The target is the flagellar protein FliS from Gemmatimonas, and the binder is a 68-residue miniprotein.

Target sequence: MFTNAVIDADRQAPDPLSLLVRAYDRAIRACETFDHRGAIASISVLRDALDLDSPASRSFDSLYKWCLERVDAHDFMGAAQCLRTLRDAWRRASQPSPLVSPSTWDDLPIC

Starting binder sequence: MSKKEKKKLLKKIIKAMAKALKELKKLAKKSGKDEKLIEAIEDLQEYFKKALEETGGDPEKVYEIFKI

Modelled complex:
Amino acid sequence: MFTNAVIDADRQAPDPLSLLVRAYDRAIRACETFDHRGAIASISVLRDALDLDSPASRSFDSLYKWCLERVDAHDFMGAAQCLRTLRDAWRRASQPSPLVSPSTWDDLPIC
Amino acid sequence: MSKKEKKKLLKKIIKAMAKALKELKKLAKKSGKDEKLIEAIEDLQEYFKKALEETGGDPEKVYEIFKI
């Protein structure tokens, strides 16, 4: 990930969900480049970010464990697809105005 | 950002997550119907549905998922 040139991330308090999206991006890239060790490490970072006192967090942990199983089975594309689908949903929060997104279940291009 | 604007944005994330989980459930069924994955997806669908309820719903509860 870009460390300090364009983002200047140290200069501002990062939005927590934008940090999450960056962690997803790292995991997705590792999967898409067939980087087994990188995928394990980056998905583990996603798991470490969970507060397991929450029931939803335990369900997300199950999704991440499934992704790890896909990576171990060399189904990097299956893991990446799951992570990308989740990343896109979380990324809606990182945007200042999500009005022009592909909306809920409507796949039509934005006119 | 006002408290009202932040809550509206969180509701949009929750709606996007509900759509994503619907898509993931379809994927899980096509990929050999991994029952653990499907169960986790269904639990999350219920979680986000409750977060959007008109009465007692609290979109800010999604922050409970993470250490933040």
């Amino acid at each position: 990930m870009f460390t300090n040139a364009v983002i200047d991330a140290d200069r501002q308090a990062p939005d927590p969900l934008s940090l999450l999206v960056r962690a997803y991006d790292r995991a997705i890239r590792a999967c898409e480049t067939f980087d087994h060790r990188g995928a394990i490490a980056s998905i583990s970072v996603l798991r470490d970010a969970l507060d397991l006192d929450s029931p939803a967090s335990r369900s997300f942990d199950s999704l991440y464990k499934w992704c790890l199983e896909r990576v171990d089975a060399h189904d990097f594309m299956g893991a990446a697809q799951c992570l990308r689908t989740l990343r896109d949903a979380w990324r809606r929060a990182s945007q200042p105005s999500p009005l022009v997104s592909p909306s809920t279940w409507d796949d039509l291009p934005i006119c | 950002m006002s408290k009202k604007e932040k809550k509206k944005l969180l509701k949009k994330i929750i709606k996007a997550m509900a759509k994503a989980l619907k898509e993931l459930k379809k994927l899980a069924k096509k990929s050999g119907k991994d029952e653990k994955l499907i169960e986790a997806i269904e639990d999350l669908q219920e979680y986000f549905k409750k977060a959007l309820e008109e009465t007692g719903g609290d979109p800010e509860k999604v922050y409970e998922i993470f250490k933040i």

Every structure and every outcome below is computed; nothing here was measured in a laboratory.

Does a hydroxyl group suit the position where the binder's helix 2 meets the target's Phe60? The first round tests Phe48Tyr on the starting design, which serves as the first incumbent. The old phenylalanine rests against Phe60. The variant scores far below the incumbent, which stays as it was. Tyr48 still touches Phe60, so the contact survives; the likely problem is a polar group brought to a greasy spot. Elsewhere, the binder's Ala16 loses its contact with the target's Arg92.

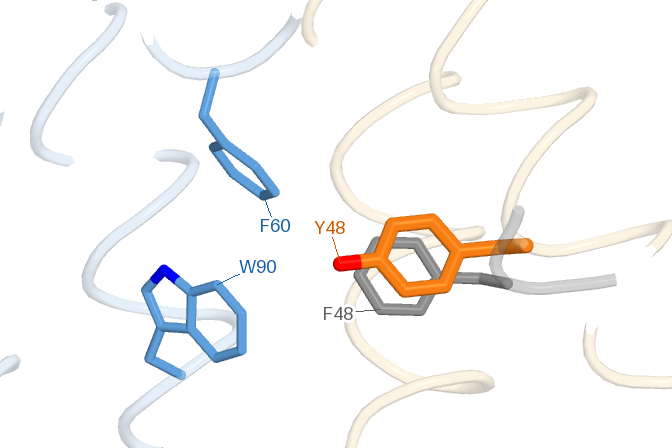
Phe48Tyr on the binder, with the target's Phe60 and Trp90. The close-ups each come from a single predicted structure, whose polar contacts are dashed; the text counts only contacts that most of the models share.

Can a shorter side chain in helix 1 and a different positive charge near the C-terminus do the same jobs as before? This round pairs Leu27Val/Lys67Arg. Leu27 packs against the target's Gln81, while Lys67 hydrogen-bonds through its side chain to the backbone of Asp48, pairs backbone to backbone with Ala49, and touches Leu50 and Asp51. The pair is less likely to bind, by the model, and is dropped. Val27 hardly reaches Gln81, and Arg67 keeps the Ala49 pairing but loses the Asp48 bond. Lost reach at both positions may explain the drop, though the round cannot divide the blame.

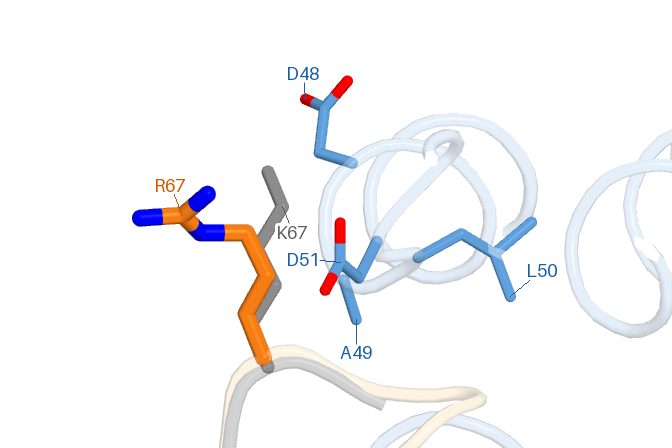
Lys67Arg on the binder, beside the target's Asp48, Ala49, Leu50 and Asp51.

Is there room for an aromatic ring in the middle of helix 1? The replacement is Ala20Phe, at a small residue sitting against the target's Thr85. Predicted affinity decreases sharply, and the incumbent holds. The model no longer places the binder reliably, so there are no new contacts to read. A plausible reason is size: a ring needs far more space than a methyl group.

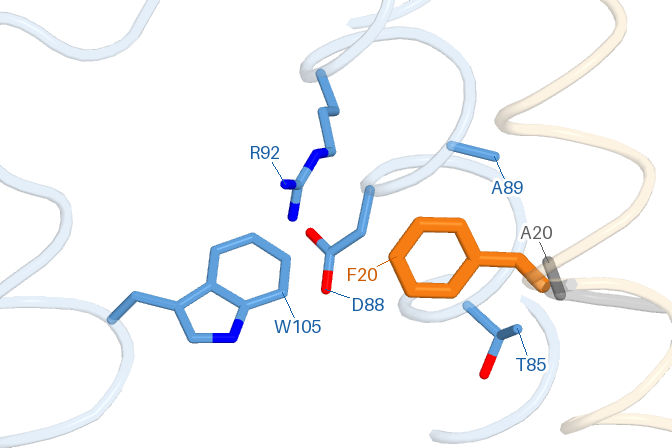
Ala20Phe on the binder, near the target's Thr85, Ala89 and Arg92.

What if bulk is redistributed across the interface? This round combines Leu9Tyr/Ala40Leu/Leu44Ser/Glu64Met. Leu9 packs on the target's Ala93, Ala40 on Ser59, and Leu44 on a cluster of Ala56, Ser59, Phe60 and Leu63; Glu64 only grazes Asp51, Ser54 and Ser57. The combination scores far below the incumbent and goes no further. With no dependable placement, the contacts cannot say why. Putting a small polar serine where leucine met that cluster is one suspect among four.

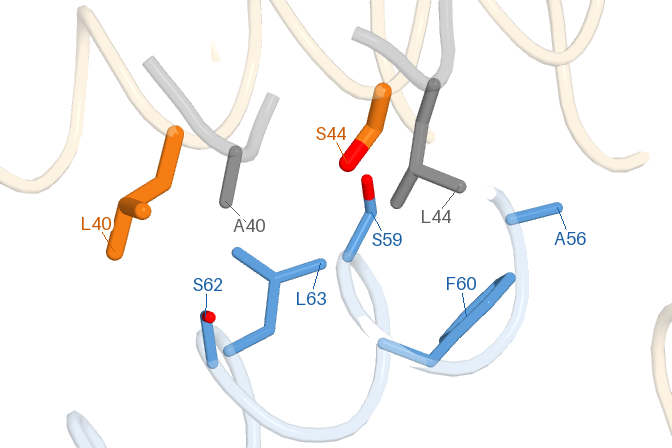
Leu44Ser and Ala40Leu on the binder, facing the target's Ala56, Ser59, Phe60 and Leu63.

Can helix 2 take a reversed charge while nearby hydrophobic residues are trimmed? The set is Lys36Glu/Ile41Val/Tyr47Leu/Ile65Ala. Lys36 forms a salt bridge with the target's Glu69, Ile41 packs on Leu63, and Tyr47 on Ala56. Ile65, in helix 3, covers Ala56, Ser57 and Phe60, and its backbone bonds to Asp51 and Ser57. The set is far less likely to bind, by the model, so none of it is kept. The new pose is too uncertain to interpret. Glutamate facing Glu69 would be expected to repel it, but the round does not isolate that effect.

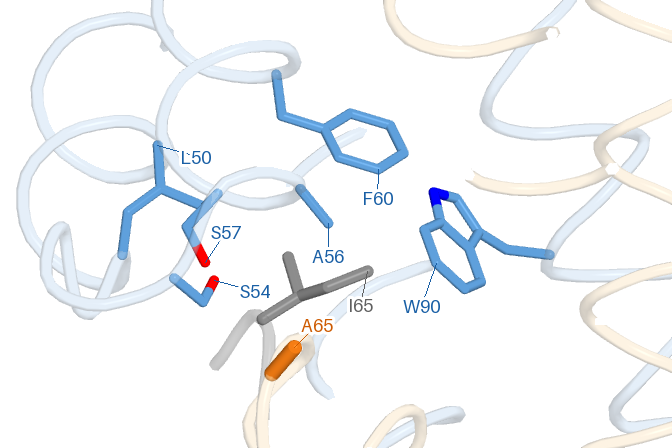
Ile65Ala on the binder, with the target's Ala56, Ser57 and Phe60.

Does helix 3 need an aromatic residue at position 66, or will any hydrophobic one do? Phe66Leu tests this where the phenylalanine packs on the target's Leu20 and Trp90. The replacement is predicted to destabilize the complex strongly, and Phe66 stays. Leu66 touches the same two residues, so a contact list alone does not explain the size of the fall. Losing the aromatic ring beside Trp90 is the likeliest reason; the neighbouring Lys67 also loses its backbone pairing with Ala49.

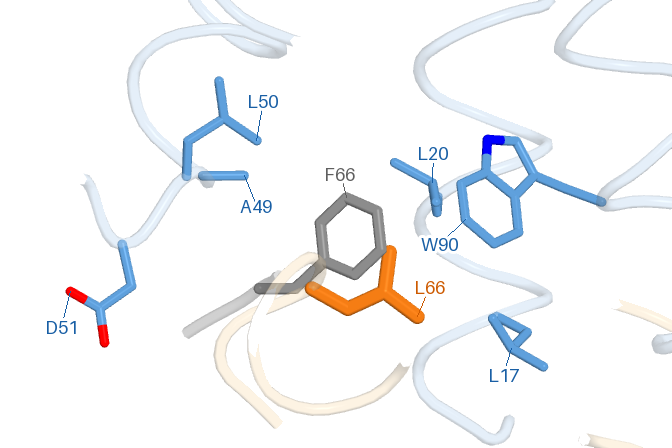
Phe66Leu on the binder, beside the target's Leu20 and Trp90.

Would a nonpolar but non-aromatic side chain serve at position 48? Phe48Leu keeps the greasy character of the residue that meets the target's Phe60 and removes its ring. It scores far below the incumbent, which is still the starting design. The model offers no reliable pose. Taken with the tyrosine result, this suggests that the position favors a side chain both aromatic and free of polar groups.

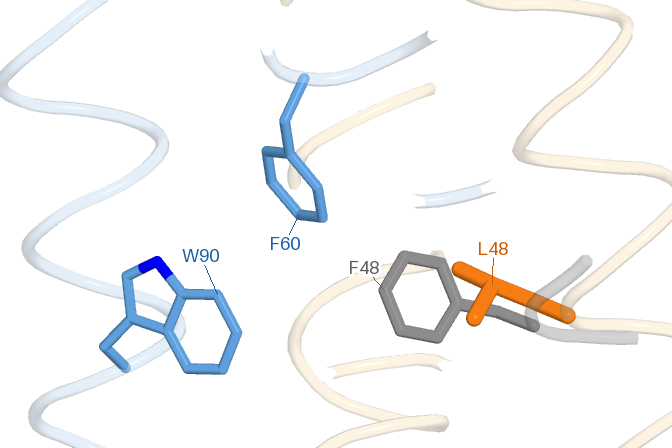
Phe48Leu on the binder, near the target's Phe60 and Trp90.

What happens when two charges are flipped at once? This round makes Lys19Glu/Glu64Lys. Lys19, in helix 1, has no lasting contact with the target, and Glu64, in helix 3, brushes Asp51, Ser54 and Ser57. The pair is more likely to bind, by the model, and becomes the new incumbent. Glu19 still makes no steady contact, and Lys64 only grazes Asp51. Replacing a negative charge near Asp51 with a positive one is a sensible partial explanation, but the two flips were never separated. Other contacts shift both ways: the binder's Phe66 gains Phe60, for instance, while Ile13 loses Trp90.

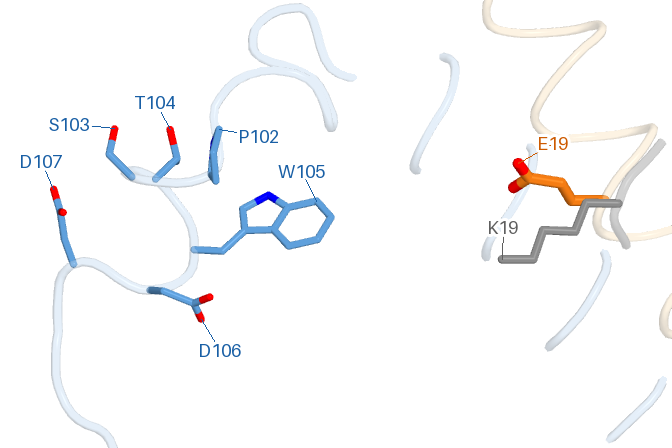
Lys19Glu on the binder, with the target's nearby C-terminal stretch, including Trp105 and Asp106.

Should position 27 be greasy or charged? Leu27Arg is made on the new incumbent, where the leucine packs on the target's Trp66, Gln81 and Cys82. Predicted affinity increases, and Arg27 is carried forward. It hydrogen-bonds to Gln81 and Thr85 while still packing on Gln81. The gain belongs to this single replacement, probably because a long polar side chain suits polar neighbours.

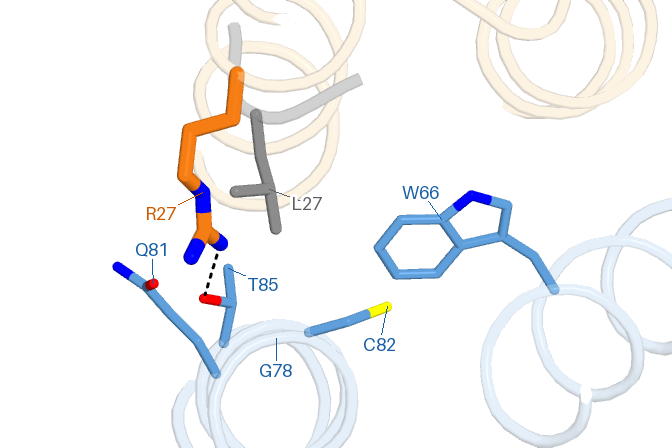
Leu27Arg on the binder, with the target's Trp66, Gln81, Cys82 and Thr85.

Can helix 1 swap small for large and greasy for polar at adjacent positions? The pair is Ala16Ile/Met17Gln. Ala16 sits against the target's Ala89, and Met17 packs on Phe60 and Trp90. The variant scores far below the incumbent, which keeps both original residues. No trustworthy pose remains. Crowding at 16 and a polar group near two aromatic rings at 17 are both plausible causes, and they cannot be told apart.

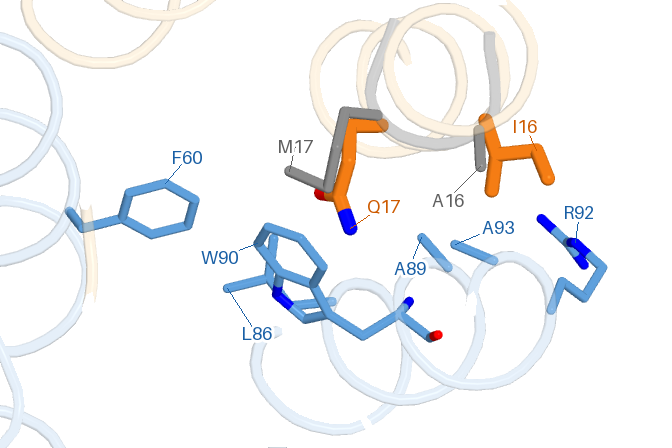
Met17Gln and Ala16Ile on the binder, near the target's Phe60, Ala89 and Trp90.

Does charge matter on a part of helix 2 that does not touch the target? Glu39Lys reverses it at a position with no steady contact. The prediction is essentially level with the incumbent, so the replacement is not adopted. Lys39 makes no steady contact either, which fits the flat result.

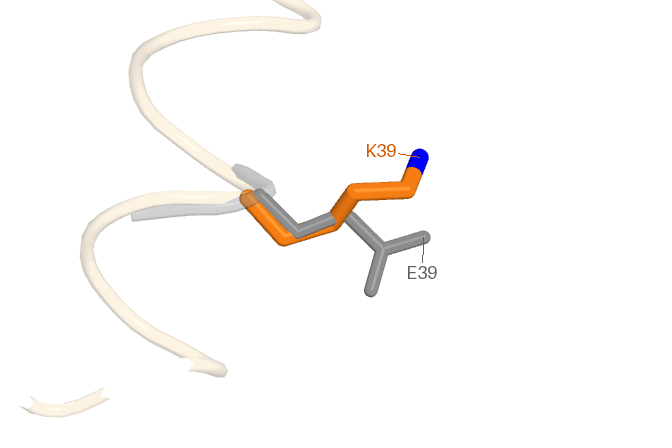
Glu39Lys on the binder, with no target residue close enough to be drawn.

Can two small polar side chains work along helix 1? This round tries Ala20Ser/Arg27Thr. Ala20 packs on the target's Thr85; Arg27 hydrogen-bonds to Gln81 and Thr85. Together the replacements are predicted to destabilize the complex badly, and both are dropped. Ser20 does gain a side-chain hydrogen bond to the backbone of Thr85, but Thr27 keeps only the packing on Gln81. The loss of arginine's reach and bonds may contribute; serine's share is unknown.

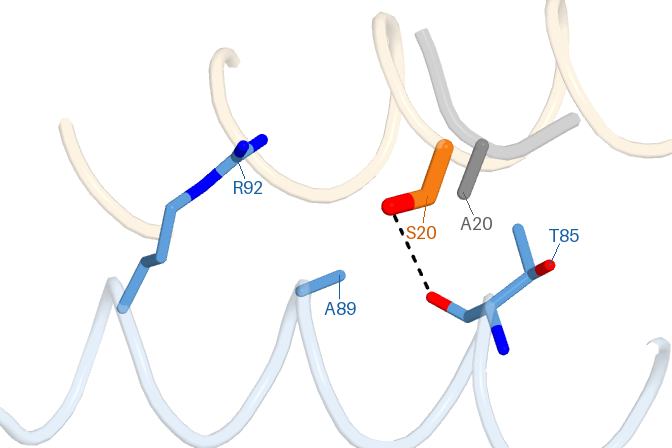
Ala20Ser on the binder, beside the target's Thr85, Ala89 and Arg92.

What do four scattered changes do together? The set is Lys12Arg/Lys33Asp/Leu37Tyr/Lys67Gly. Lys12 packs on the target's Ala93 and bonds to the backbone of Gln95; Lys33 has no steady contact; Leu37 packs on Trp66; Lys67 touches Ala49, Leu50 and Asp51 and pairs with Ala49 through its backbone. The set scores above the incumbent and replaces it. Arg12 now bonds to the backbone of Ala93 and packs on Pro96, Tyr37 reaches Leu63, Trp66 and Cys82, and Gly67 keeps the backbone pairing. Asp33 merely grazes Trp66. Unchanged since its own round, Lys64 now forms a salt bridge with Asp51. Tyrosine's larger aromatic surface may help, but no single replacement earns the credit.

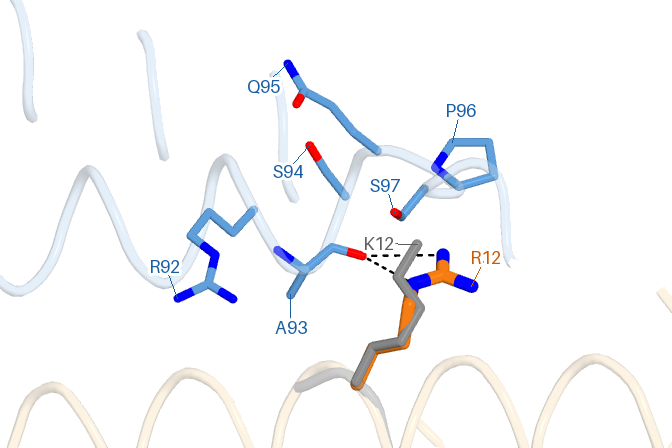
Lys12Arg on the binder, near the target's Ala93, Gln95 and Pro96.

Does position 27 need arginine itself, or just a long positive side chain? Arg27Lys/Asp33Glu is built on the four-change incumbent, where Arg27 packs on the target's Gln81 and Asp33 skims Trp66. The result is about even, so the incumbent stays. Lys27 keeps the Gln81 contact, and Glu33 packs more fully on Trp66. Similar charge and length probably make these exchanges nearly neutral.

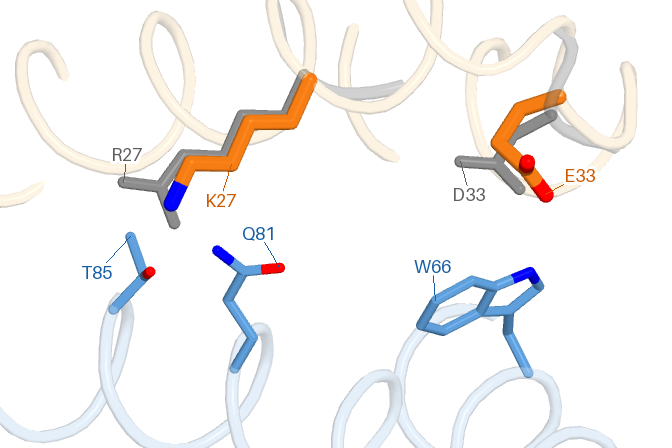
Arg27Lys and Asp33Glu on the binder, with the target's Trp66, Gln81 and Thr85.

Would a flexible hydrophobic chain fit at position 20? Ala20Leu enlarges the alanine that packs on the target's Thr85. Predicted affinity decreases heavily, and Ala20 remains. The pose is again unreliable, but the result agrees with the phenylalanine test: extra bulk here is probably too much.

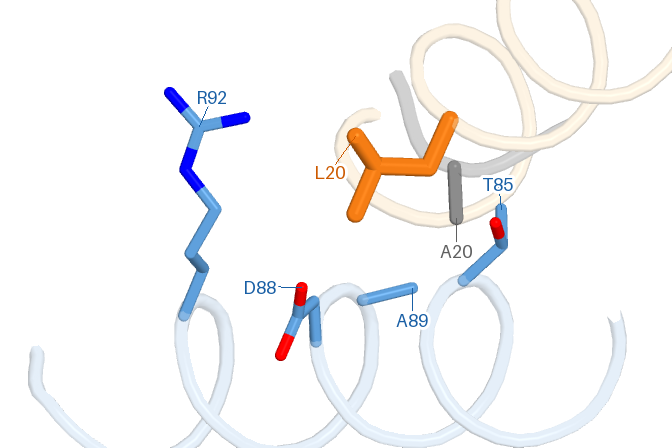
Ala20Leu on the binder, near the target's Thr85, Ala89 and Arg92.

Can the C-terminal end trade a greasy contact for a polar one and add a ring? The pair is Ile65Gln/Ile68Phe. Ile65 packs on the target's Ala56, Ser57 and Phe60, with backbone bonds to Asp51 and Ser57; Ile68 packs on Pro16. The pair is far less likely to bind, by the model, and is rejected. Gln65 keeps the backbone bonds and gains one to Ser54 through its side chain, but gives up the packing on all three residues. Phe68 moves to Leu19, Leu20 and Ala49. Lost hydrophobic cover at 65 is a reasonable suspect, not a proven one.

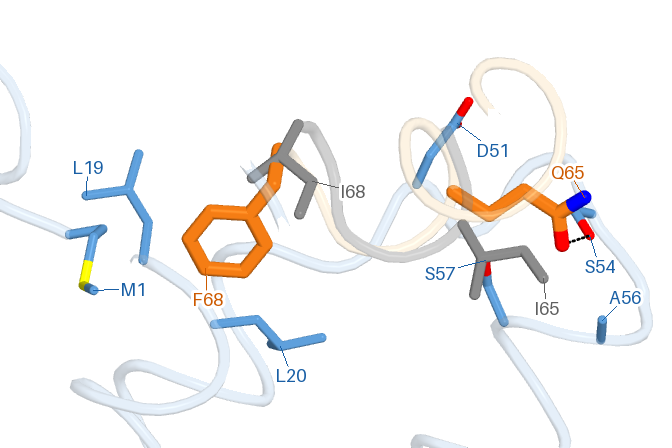
Ile65Gln and Ile68Phe on the binder, with the target's Leu20, Ser54, Ala56 and Ser57.

Can the hydrophobic contacts be reshaped without adding polarity? This round makes Ala20Leu/Leu44Phe/Val62Leu/Ile65Val. Ala20 packs on the target's Thr85, Leu44 on Ala56, Ser59, Phe60 and Leu63, and Val62 on Trp90; Ile65 has the contacts just described. The set scores far below the incumbent, with no dependable pose. Ala20Leu already failed alone in the model, so it may account for much of this; the other three remain unjudged.

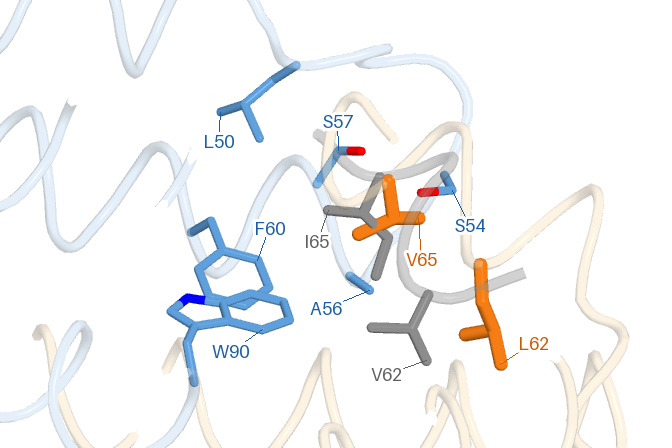
Ile65Val and Val62Leu on the binder, near the target's Ala56, Phe60 and Trp90.

The best design overall is therefore the one with Lys12Arg/Lys19Glu/Leu27Arg/Lys33Asp/Leu37Tyr/Glu64Lys/Lys67Gly, predicted to bind far better than the start. In its final model, Glu19 also forms a salt bridge with the target's Arg92.

Best binder sequence: MSKKEKKKLLKRIIKAMAEALKELKKRAKKSGDDEKYIEAIEDLQEYFKKALEETGGDPEKVYKIFGI

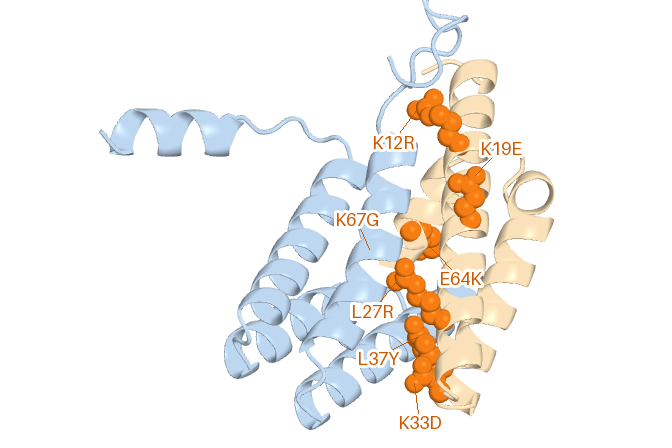
The whole complex, target pale blue and binder pale orange, with the side chains that differ from the start as orange spheres.

What does this target want from a binder? The predictions favor a snug hydrophobic core with charges placed around it. Position 48 calls for phenylalanine, since both tyrosine and leucine fail there alone, and position 66 favors phenylalanine over leucine beside Trp90. Position 20 should stay small: leucine and phenylalanine each fail alone, while serine was tested only in company. Leu44, Ile65, Ala16 and Met17 look worth keeping, though every change to them came in a group.

Around that core, position 27 favors a long, positively charged side chain near Gln81; arginine beats leucine outright, and lysine looks comparable. Lysine at 64 suits Asp51, and tyrosine at 37 suits the area around Trp66, but both arrived with other changes. Avoid extra bulk at 20 and polar groups against Phe60, and be wary of negative charge facing Glu69. The binder's Asp34 still sits near that glutamate, an untested place to look next.